The target is a YolD-like family protein from Staphylococcus.

Target sequence: MQHYPNNSKRFNQYIIDQNKITRPVLSDDQLAELNIRLHEALQYAQPVEVKFYNNGFVDSVRLTIYRIDAINYEIDGYVYNQQQRQKISIFDILDIVLLP

Starting nanobody, numbered sequentially along its chain: EVQLVESGGGLVQPGGSLRLSCTTSTSTSGPVDMGWYRQAPGKQRELVASINIFGVANYADSMKGRFTISRDNARNTVFLEMNNLTTEDTAVYYCNAKIYSRGGGVEDYWGQGTQVTVSS

This is the structural model for those sequences.
Amino acid sequence: MQHYPNNSKRFNQYIIDQNKITRPVLSDDQLAELNIRLHEALQYAQPVEVKFYNNGFVDSVRLTIYRIDAINYEIDGYVYNQQQRQKISIFDILDIVLLP
Amino acid sequence: EVQLVESGGGLVQPGGSLRLSCTTSTSTSGPVDMGWYRQAPGKQRELVASINIFGVANYADSMKGRFTISRDNARNTVFLEMNNLTTEDTAVYYCNAKIYSRGGGVEDYWGQGTQVTVSS
């Protein structure tokens, strides 16, 4: 449902706010598994689907990860089959799934 | 290139405590996994504790819960809190950083070491 300027933005923001979740808390075992998958994805240049927390929602993107930036605590990747780069904060990552 | 600067070592009496710190001195892609190792005279270097980029710590079995590793991501610094020290903890303590690269390379970076001496 779309609404026009000012009222549409306020209504849409209200709907968005009602559906937001808090950041999921991952266990130490889950975080250890993410670390393994992250290193495998980097080592073999294997595409992954990354699920991540984004301002109240869980989003996903398919990436080929080319760098882990431990200074800014981000992964850097190219969007699968595109020439677009994307960065995702390590602390927002919820799941990494290796793609065939 | 990554350089590591340790501090916090020194002379302490048995039962005492020390906090070691290690700061990374590069602005580029930094270390992913960090840790502390130690080497006593005549012994092999051994793992004390490591911490991954997600903050999950791993400890050598022999540390008996006396040591705590942590990292301050904002300051690119890793810490080792050592409590209830004994003379058996006397060693040079080395900060380690591992950077993983595409193609399976692992680059190990080491600090110069900081001496910890536990003596009456």

All structures and outcomes here are computed predictions, and none comes from an experiment.

Q: In the starting nanobody, D33 in CDR1 only grazes target N35 and H39, while Y100 in CDR3 rests against H39. How does the mutant D33E/Y100R compare?

A: It is expected to be a much weaker binder, and it cannot be placed reliably on the target. Trading an aromatic ring for a positive charge may be unfavorable beside target H39, but the two substitutions cannot be judged separately. The starting design remains the baseline, meaning the best design so far, from which the next mutant is made.

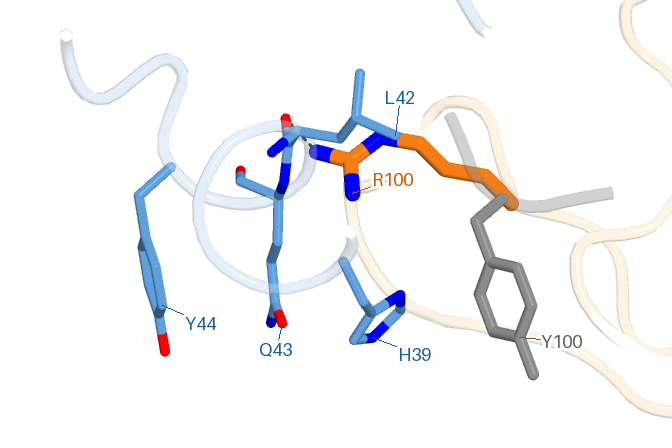
Y100R near target H39, L42, Q43 and Y44, with the old side chain gray, the new one orange and target residues blue. Here and below, any dashes link polar atoms that lie close in one sampled model; the discussion ignores those that don't recur across predictions.

Q: Binder F54 in CDR2 sits among target L31, L34, N35, L38 and I90, a mostly nonpolar helical surface. What does F54Y do?

A: It gives a far better predicted binder, which becomes the baseline. Y54 keeps those contacts, reaches target F91 and hydrogen bonds to the backbone of I90. Binder G103 also gains a backbone hydrogen bond with target L42. The ring probably preserves the nonpolar fit while the added hydroxyl anchors it.

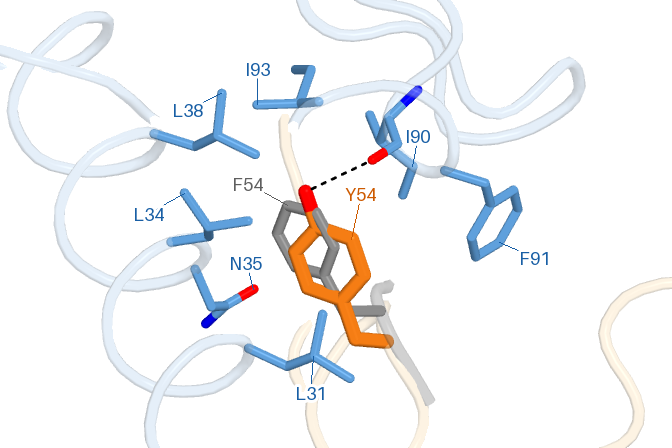
F54Y among target L31, L34, N35, L38, I90 and F91.

Q: Binder D33 now hydrogen bonds to target N35, and G104 in CDR3 pairs backbone to backbone with target Q43. What follows from D33Y/G104N?

A: The mutant is a far poorer predicted binder and is dropped. No dependable bound structure emerges to explain why. A bulky tyrosine might crowd the target helix, though either substitution could be responsible.

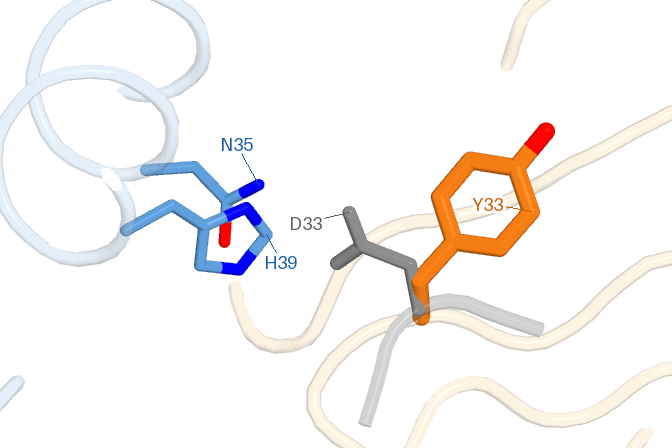
D33Y laid onto the baseline's pose, beside target N35 and H39.

Q: In CDR1, T28 brushes target I71, and G30 brushes target I68 and A70. Binder Y54 lies in its nonpolar site, bonded to the target's I90 backbone. How does T28I/G30S/Y54L fare?

A: A much weaker binder is expected, with no reliable placement, so the baseline stands. Leucine is nonpolar but has neither the ring nor the hydroxyl of tyrosine. That is a plausible cause, although the CDR1 substitutions may contribute.

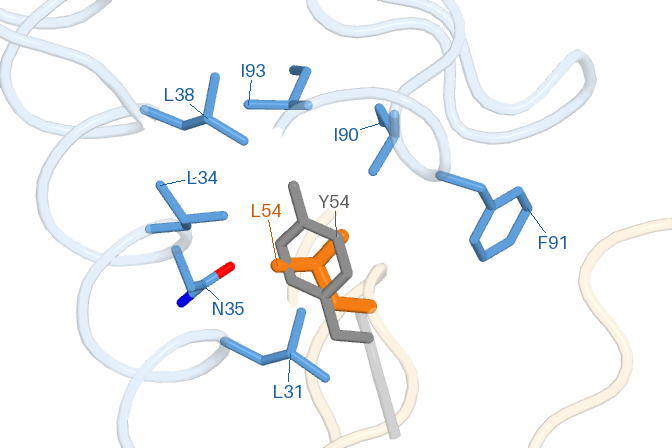
Y54L with target L31, L34, L38, I90 and F91.

Q: In CDR2, N52 touches target N35, and I53 lies against target A70, Y73 and I90. What is the effect of N52T/I53L?

A: This is a poorer predicted binder, and it is not kept. T52 and L53 meet the same partners as before, while binder V56 loses touch with target D28. The altered side-chain shapes may nudge the loop, but the contacts explain little.

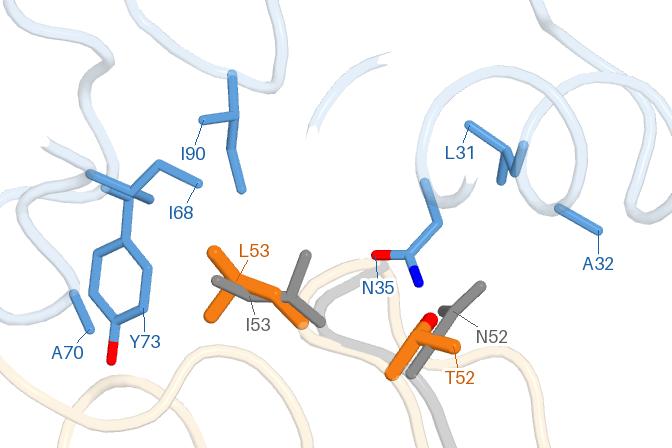
N52T/I53L near target N35, A70, Y73 and I90.

Q: Binder Y100 leans on target H39. What happens with Y100I?

A: The mutant is expected to be a stronger binder and becomes the baseline. I100 contacts target L42 and Q43 as well as H39, suggesting that a compact, branched side chain fits this stretch of helix more closely. The gain comes even though binder Y54 loses contact with target L38, and the binder's framework residue N73 loses its hydrogen bond to target Y73.

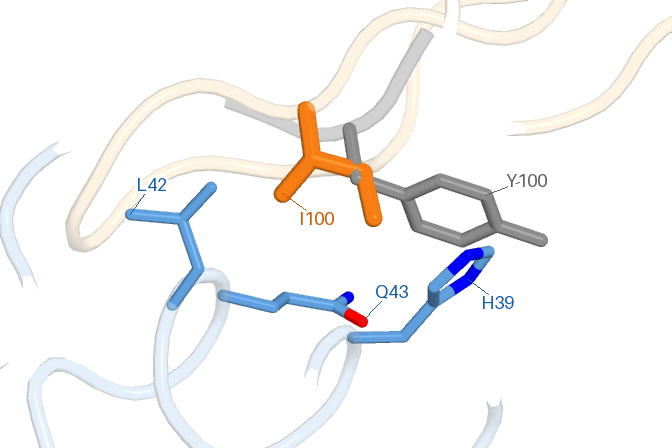
Y100I beside target H39, L42 and Q43.

Q: V32 in CDR1 contacts target H39 and I68. In CDR3, G104 shares a backbone hydrogen bond with target Q43, which binder V106 only skims. How does V32F/G104E/V106L compare?

A: The result is a better predicted binder, and all three substitutions carry forward. F32 adds target N35 and L38 to its partners, L106 settles against target H39, and E104 makes no lasting contact. Binder D33 loses a hydrogen bond to target H39, and binder I100 loses target Q43. Fuller nonpolar coverage of the helix may outweigh those losses, but no single substitution can be credited.

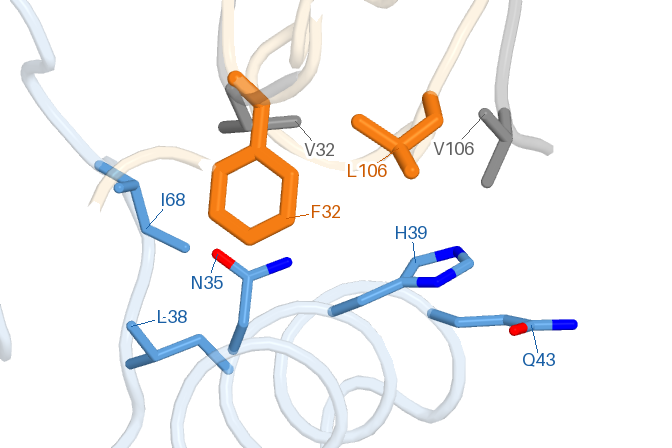
V32F/V106L with target N35, L38, H39, Q43 and I68.

Q: Binder N52 touches target N35. Binder I53 contacts target A70 and I90 and bonds through its backbone to N35, while binder Y54 sits between the target's L31 helix and I90. What does N52S/I53V/Y54Q do?

A: It is expected to be a far weaker binder and is discarded. With no trustworthy complex to inspect, the cause is uncertain. All three side chains shrink and the aromatic ring disappears, which may leave CDR2 too little surface to hold this patch.

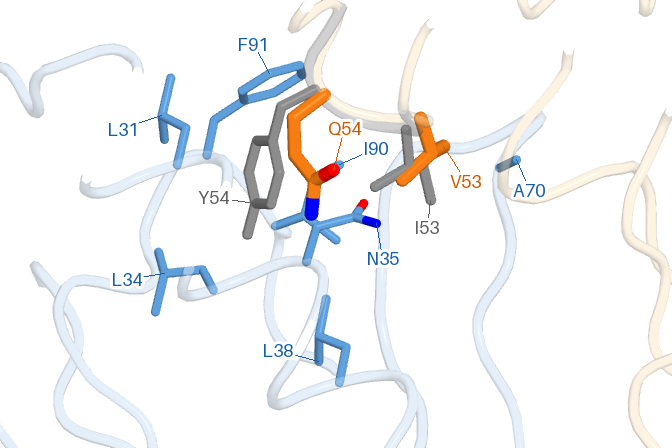
I53V/Y54Q laid onto the baseline's pose, near target L31, N35, A70 and I90.

Q: Binder Y54 contacts target L31, L34, N35, I90 and F91 and hydrogen bonds to the I90 backbone. What about Y54E alone?

A: This single substitution makes a far poorer predicted binder with no reliable placement, and Y54 stays. Glutamate probably fails on two counts: it puts a charge among nonpolar side chains, and when charged it cannot donate a hydrogen bond as the tyrosine hydroxyl can.

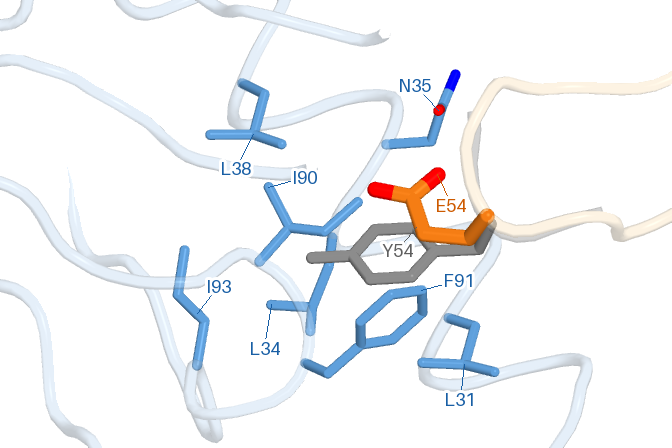
Y54E laid onto the baseline's pose, among target L31, L34, I90 and F91.

Q: Binder F32 lies against target N35, L38, H39 and I68, and binder L106 against H39. How does F32E/L106W fare?

A: It is expected to be a much weaker binder, so the baseline holds. E32 retains only target H39 and I68, and W106 leaves H39 to graze Q43. Binder I100 regains target Q43, but binder I53 loses its backbone bond to target N35. Thinner nonpolar packing along the helix is a likely reason, and both substitutions may share in it.

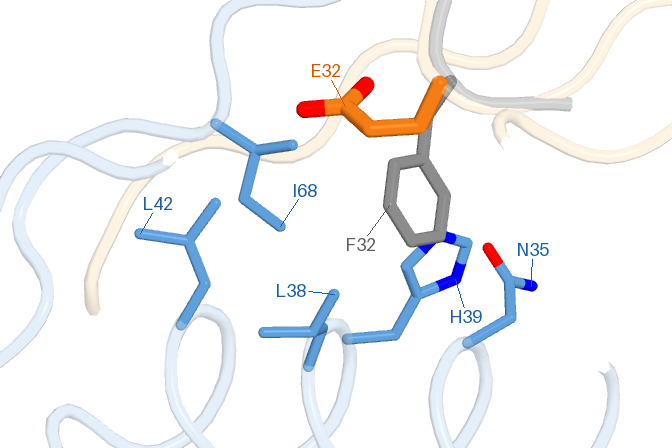
F32E near target N35, L38, H39 and I68.

Q: V56 in CDR2 touches target D28 and L31. What comes of V56I?

A: Predicted binding is about the same, and V56 is retained. I56 meets the same two residues, while binder D33 loses its hydrogen bond to target N35. The extra carbon apparently finds nothing more to cover.

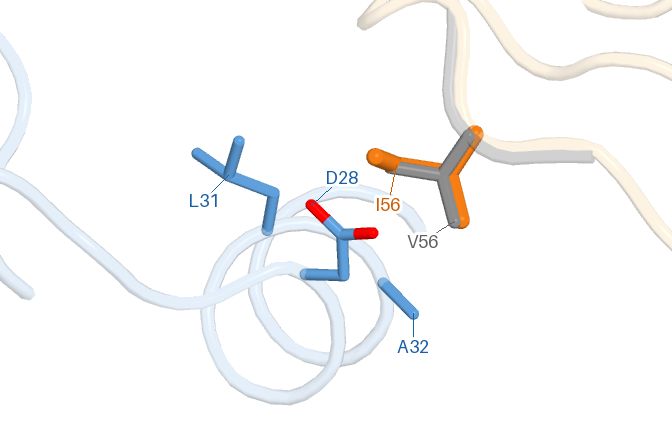
V56I beside target D28, L31 and A32.

Q: Binder F32 spans target N35, L38 and H39 on the helix and I68 on a strand. What does F32L change?

A: The mutant is expected to bind about as well as the baseline, which keeps F32. L32 holds the helix contacts but not target I68, which instead gains a contact with binder I53 and a backbone hydrogen bond with binder G30. Binder S29, I53 and N73 lose their links to target A70. These shifts may offset one another, and an aromatic ring seems unnecessary here.

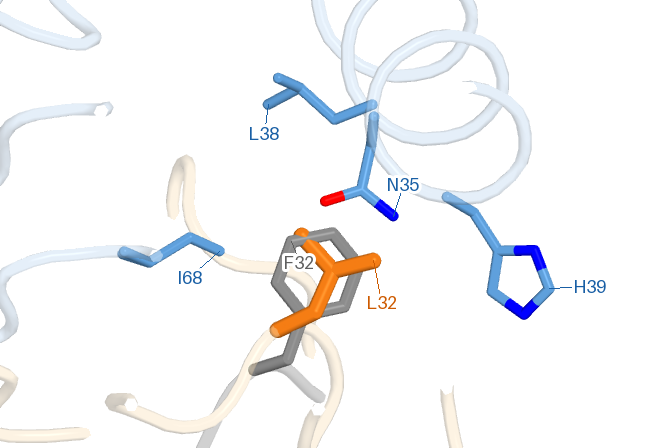
F32L with target N35, L38, H39 and I68.

Q: The backbone of binder T28 hydrogen bonds to target R67, and binder D33 bonds to target N35. How does T28S/D33E compare?

A: A stronger binder is expected, and this mutant becomes the baseline. S28 keeps the bond to target R67, E33 has no persistent partner, and binder I53 loses its backbone bond to target N35. These contacts do not account for the gain. Since E33 is tolerated here, Y100R becomes the likelier culprit in D33E/Y100R, although the surrounding sequence differs.

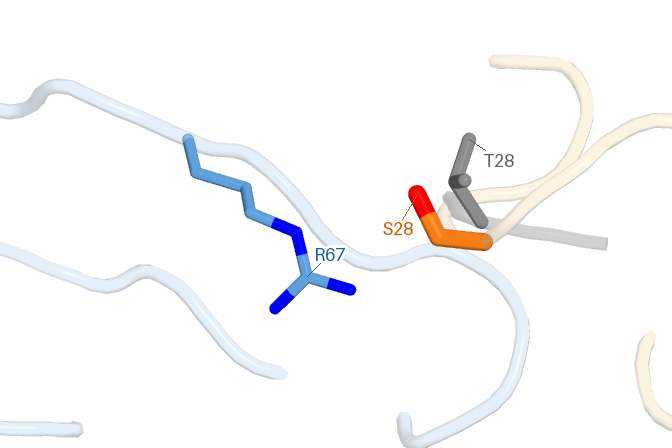
T28S beside target R67.

Q: R102 in CDR3 rests on target L42, A45 and Y66. Binder P31 just reaches target A70, and binder G105 just reaches target Q43. What happens with P31I/R102F/G105E?

A: It is a far poorer predicted binder and is set aside. F102 adds target T64 and I65, while I31 and E105 only skim target H39 and Q43, respectively. Binder S29 and G30 gain hydrogen bonds to the target's I68 backbone, binder I100 trades target I68 for Q43, and binder L106 loses target H39. The contacts do not readily explain so large a drop. Replacing proline and glycine may disturb the loop shapes, or the arginine's charge may matter.

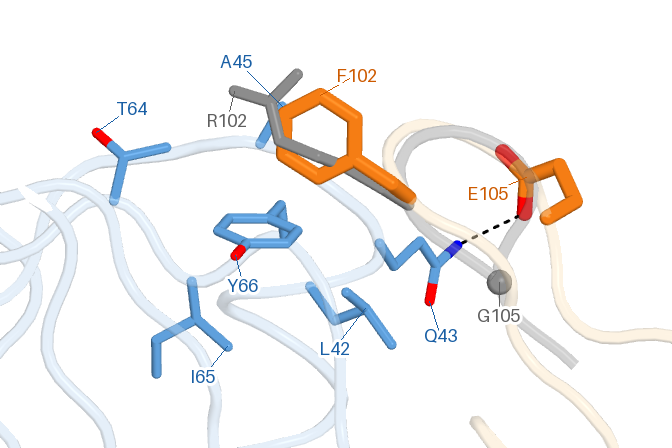
R102F/G105E near target L42, Q43, A45, T64, I65 and Y66.

Q: Binder F32 covers target N35, L38, H39 and I68, and binder R102 covers target L42, A45 and Y66. What is the effect of F32H/R102T?

A: The mutant is expected to be a much weaker binder, leaving the baseline unchanged. The nanobody shifts on the target, with H32 making no stable contact and T102 scarcely reaching target L42. Binder S29, Y54 and I100 lose their links to target R67, L38 and I68, respectively. Smaller polar side chains probably fill these two sites less well, though their separate effects are unknown.

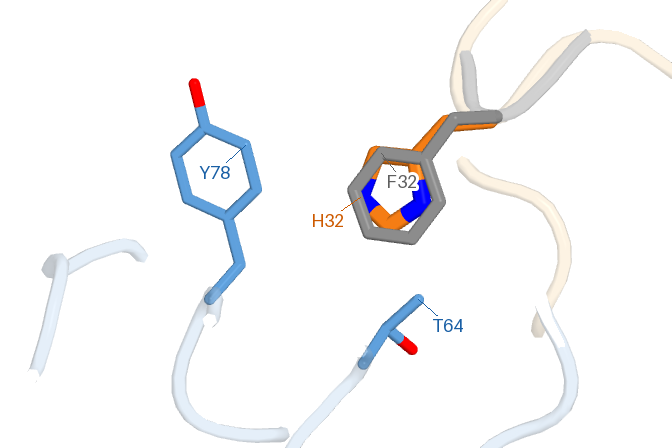
F32H near target T64 and Y78, with the baseline laid onto the mutant's pose.

Q: Binder Y54 contacts target L31, L34, N35, L38, I90 and F91 and bonds to the I90 backbone. What does Y54F do in the present baseline?

A: It yields a poorer predicted binder, so tyrosine stays. F54 loses the hydrogen bond and the contact with target F91. Binder I53 gains target Y73, but binder S29 and N73 lose hydrogen bonds to target R67 and A70, respectively. Only the hydroxyl has been removed, which supports the idea that it helps anchor the ring.

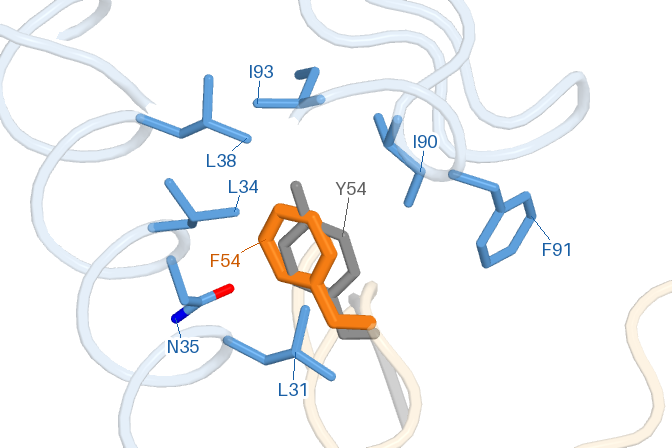
Y54F among target L31, L34, N35, L38, I90 and F91.

Q: Binder R102 lies across target L42, A45 and Y66, and its neighbor G103 pairs backbone to backbone with target L42. How does R102L/G103V fare?

A: A far weaker binder is expected, with no dependable bound structure, and neither substitution is kept. Valine may hinder a backbone shape that glycine allows, and leucine lacks the reach and charge of arginine. Either could matter.

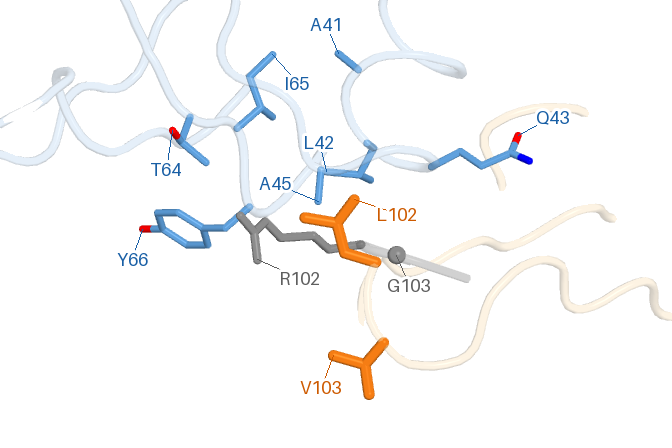
R102L/G103V laid onto the baseline's pose, near target L42, Q43, A45 and Y66.

Q: Binder I53 touches target A70 and I90, while binder R102 touches target L42, A45 and Y66. What follows from I53V/R102L?

A: This mutant is a much poorer predicted binder and is not carried forward. It docks differently: L102 occupies target L34, N35, L38, I90 and I93, with a backbone bond to N35, while V53 merely brushes target L42 and Q43. Every mutant that replaces R102 fares badly, suggesting that it helps hold the binding orientation, but it is never changed alone.

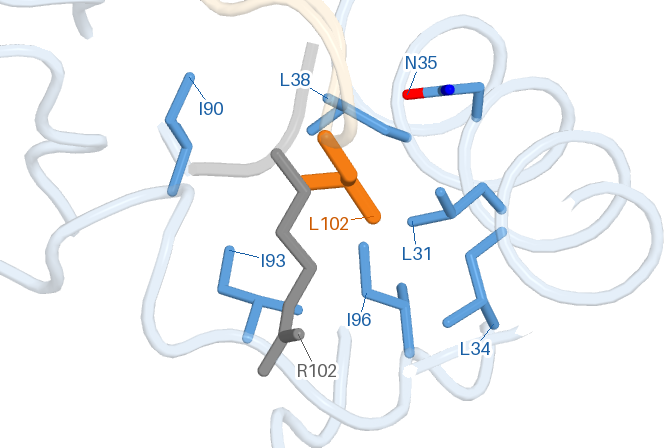
R102L near target L34, N35, L38, I90 and I93, with the baseline laid onto the mutant's pose.

The best design overall carries T28S/V32F/D33E/F54Y/Y100I/G104E/V106L. It is expected to be a far stronger binder than the starting nanobody, and its interface is modelled with confidence.

Final sequence: EVQLVESGGGLVQPGGSLRLSCTTSTSSSGPFEMGWYRQAPGKQRELVASINIYGVANYADSMKGRFTISRDNARNTVFLEMNNLTTEDTAVYYCNAKIISRGEGLEDYWGQGTQVTVSS

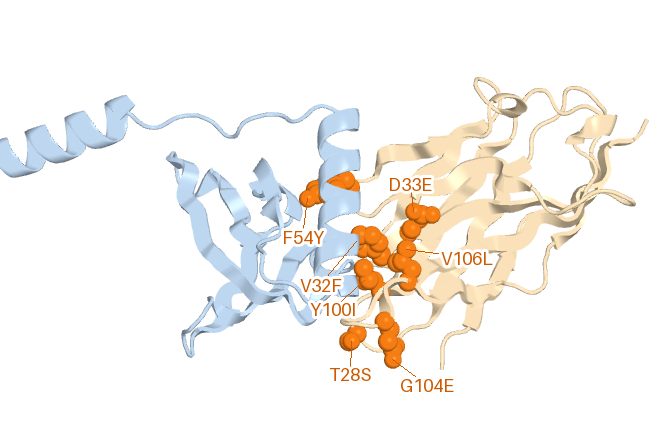
The final complex, with the target pale blue, the binder pale orange and the side chains that differ from the start as orange spheres.

The predictions favor a binder that covers the nonpolar face of the target helix from L31 to L42, together with nearby I68 and I90. The clearest preference is for tyrosine at binder position 54, with its ring among the target's leucines and a hydrogen bond to the I90 backbone. Binder position 32 suits a sizeable nonpolar side chain, either phenylalanine or leucine, and position 100 prefers isoleucine to tyrosine. Position 56 accepts valine or isoleucine. Binder L106 adds contact with target H39, though its own contribution is not isolated.

The predictions also favor keeping binder N52, I53, R102 and G103, on the less certain evidence of combined substitutions. Hydrogen bonds border the packed surface, from binder S28, S29 and N73 to target R67 or A70, and from binder G103 to target L42. Avoid a charge or the loss of the ring at binder position 54, and be wary of polar or charged residues at 32 and 100. Extra contacts alone do not guarantee a better predicted binder.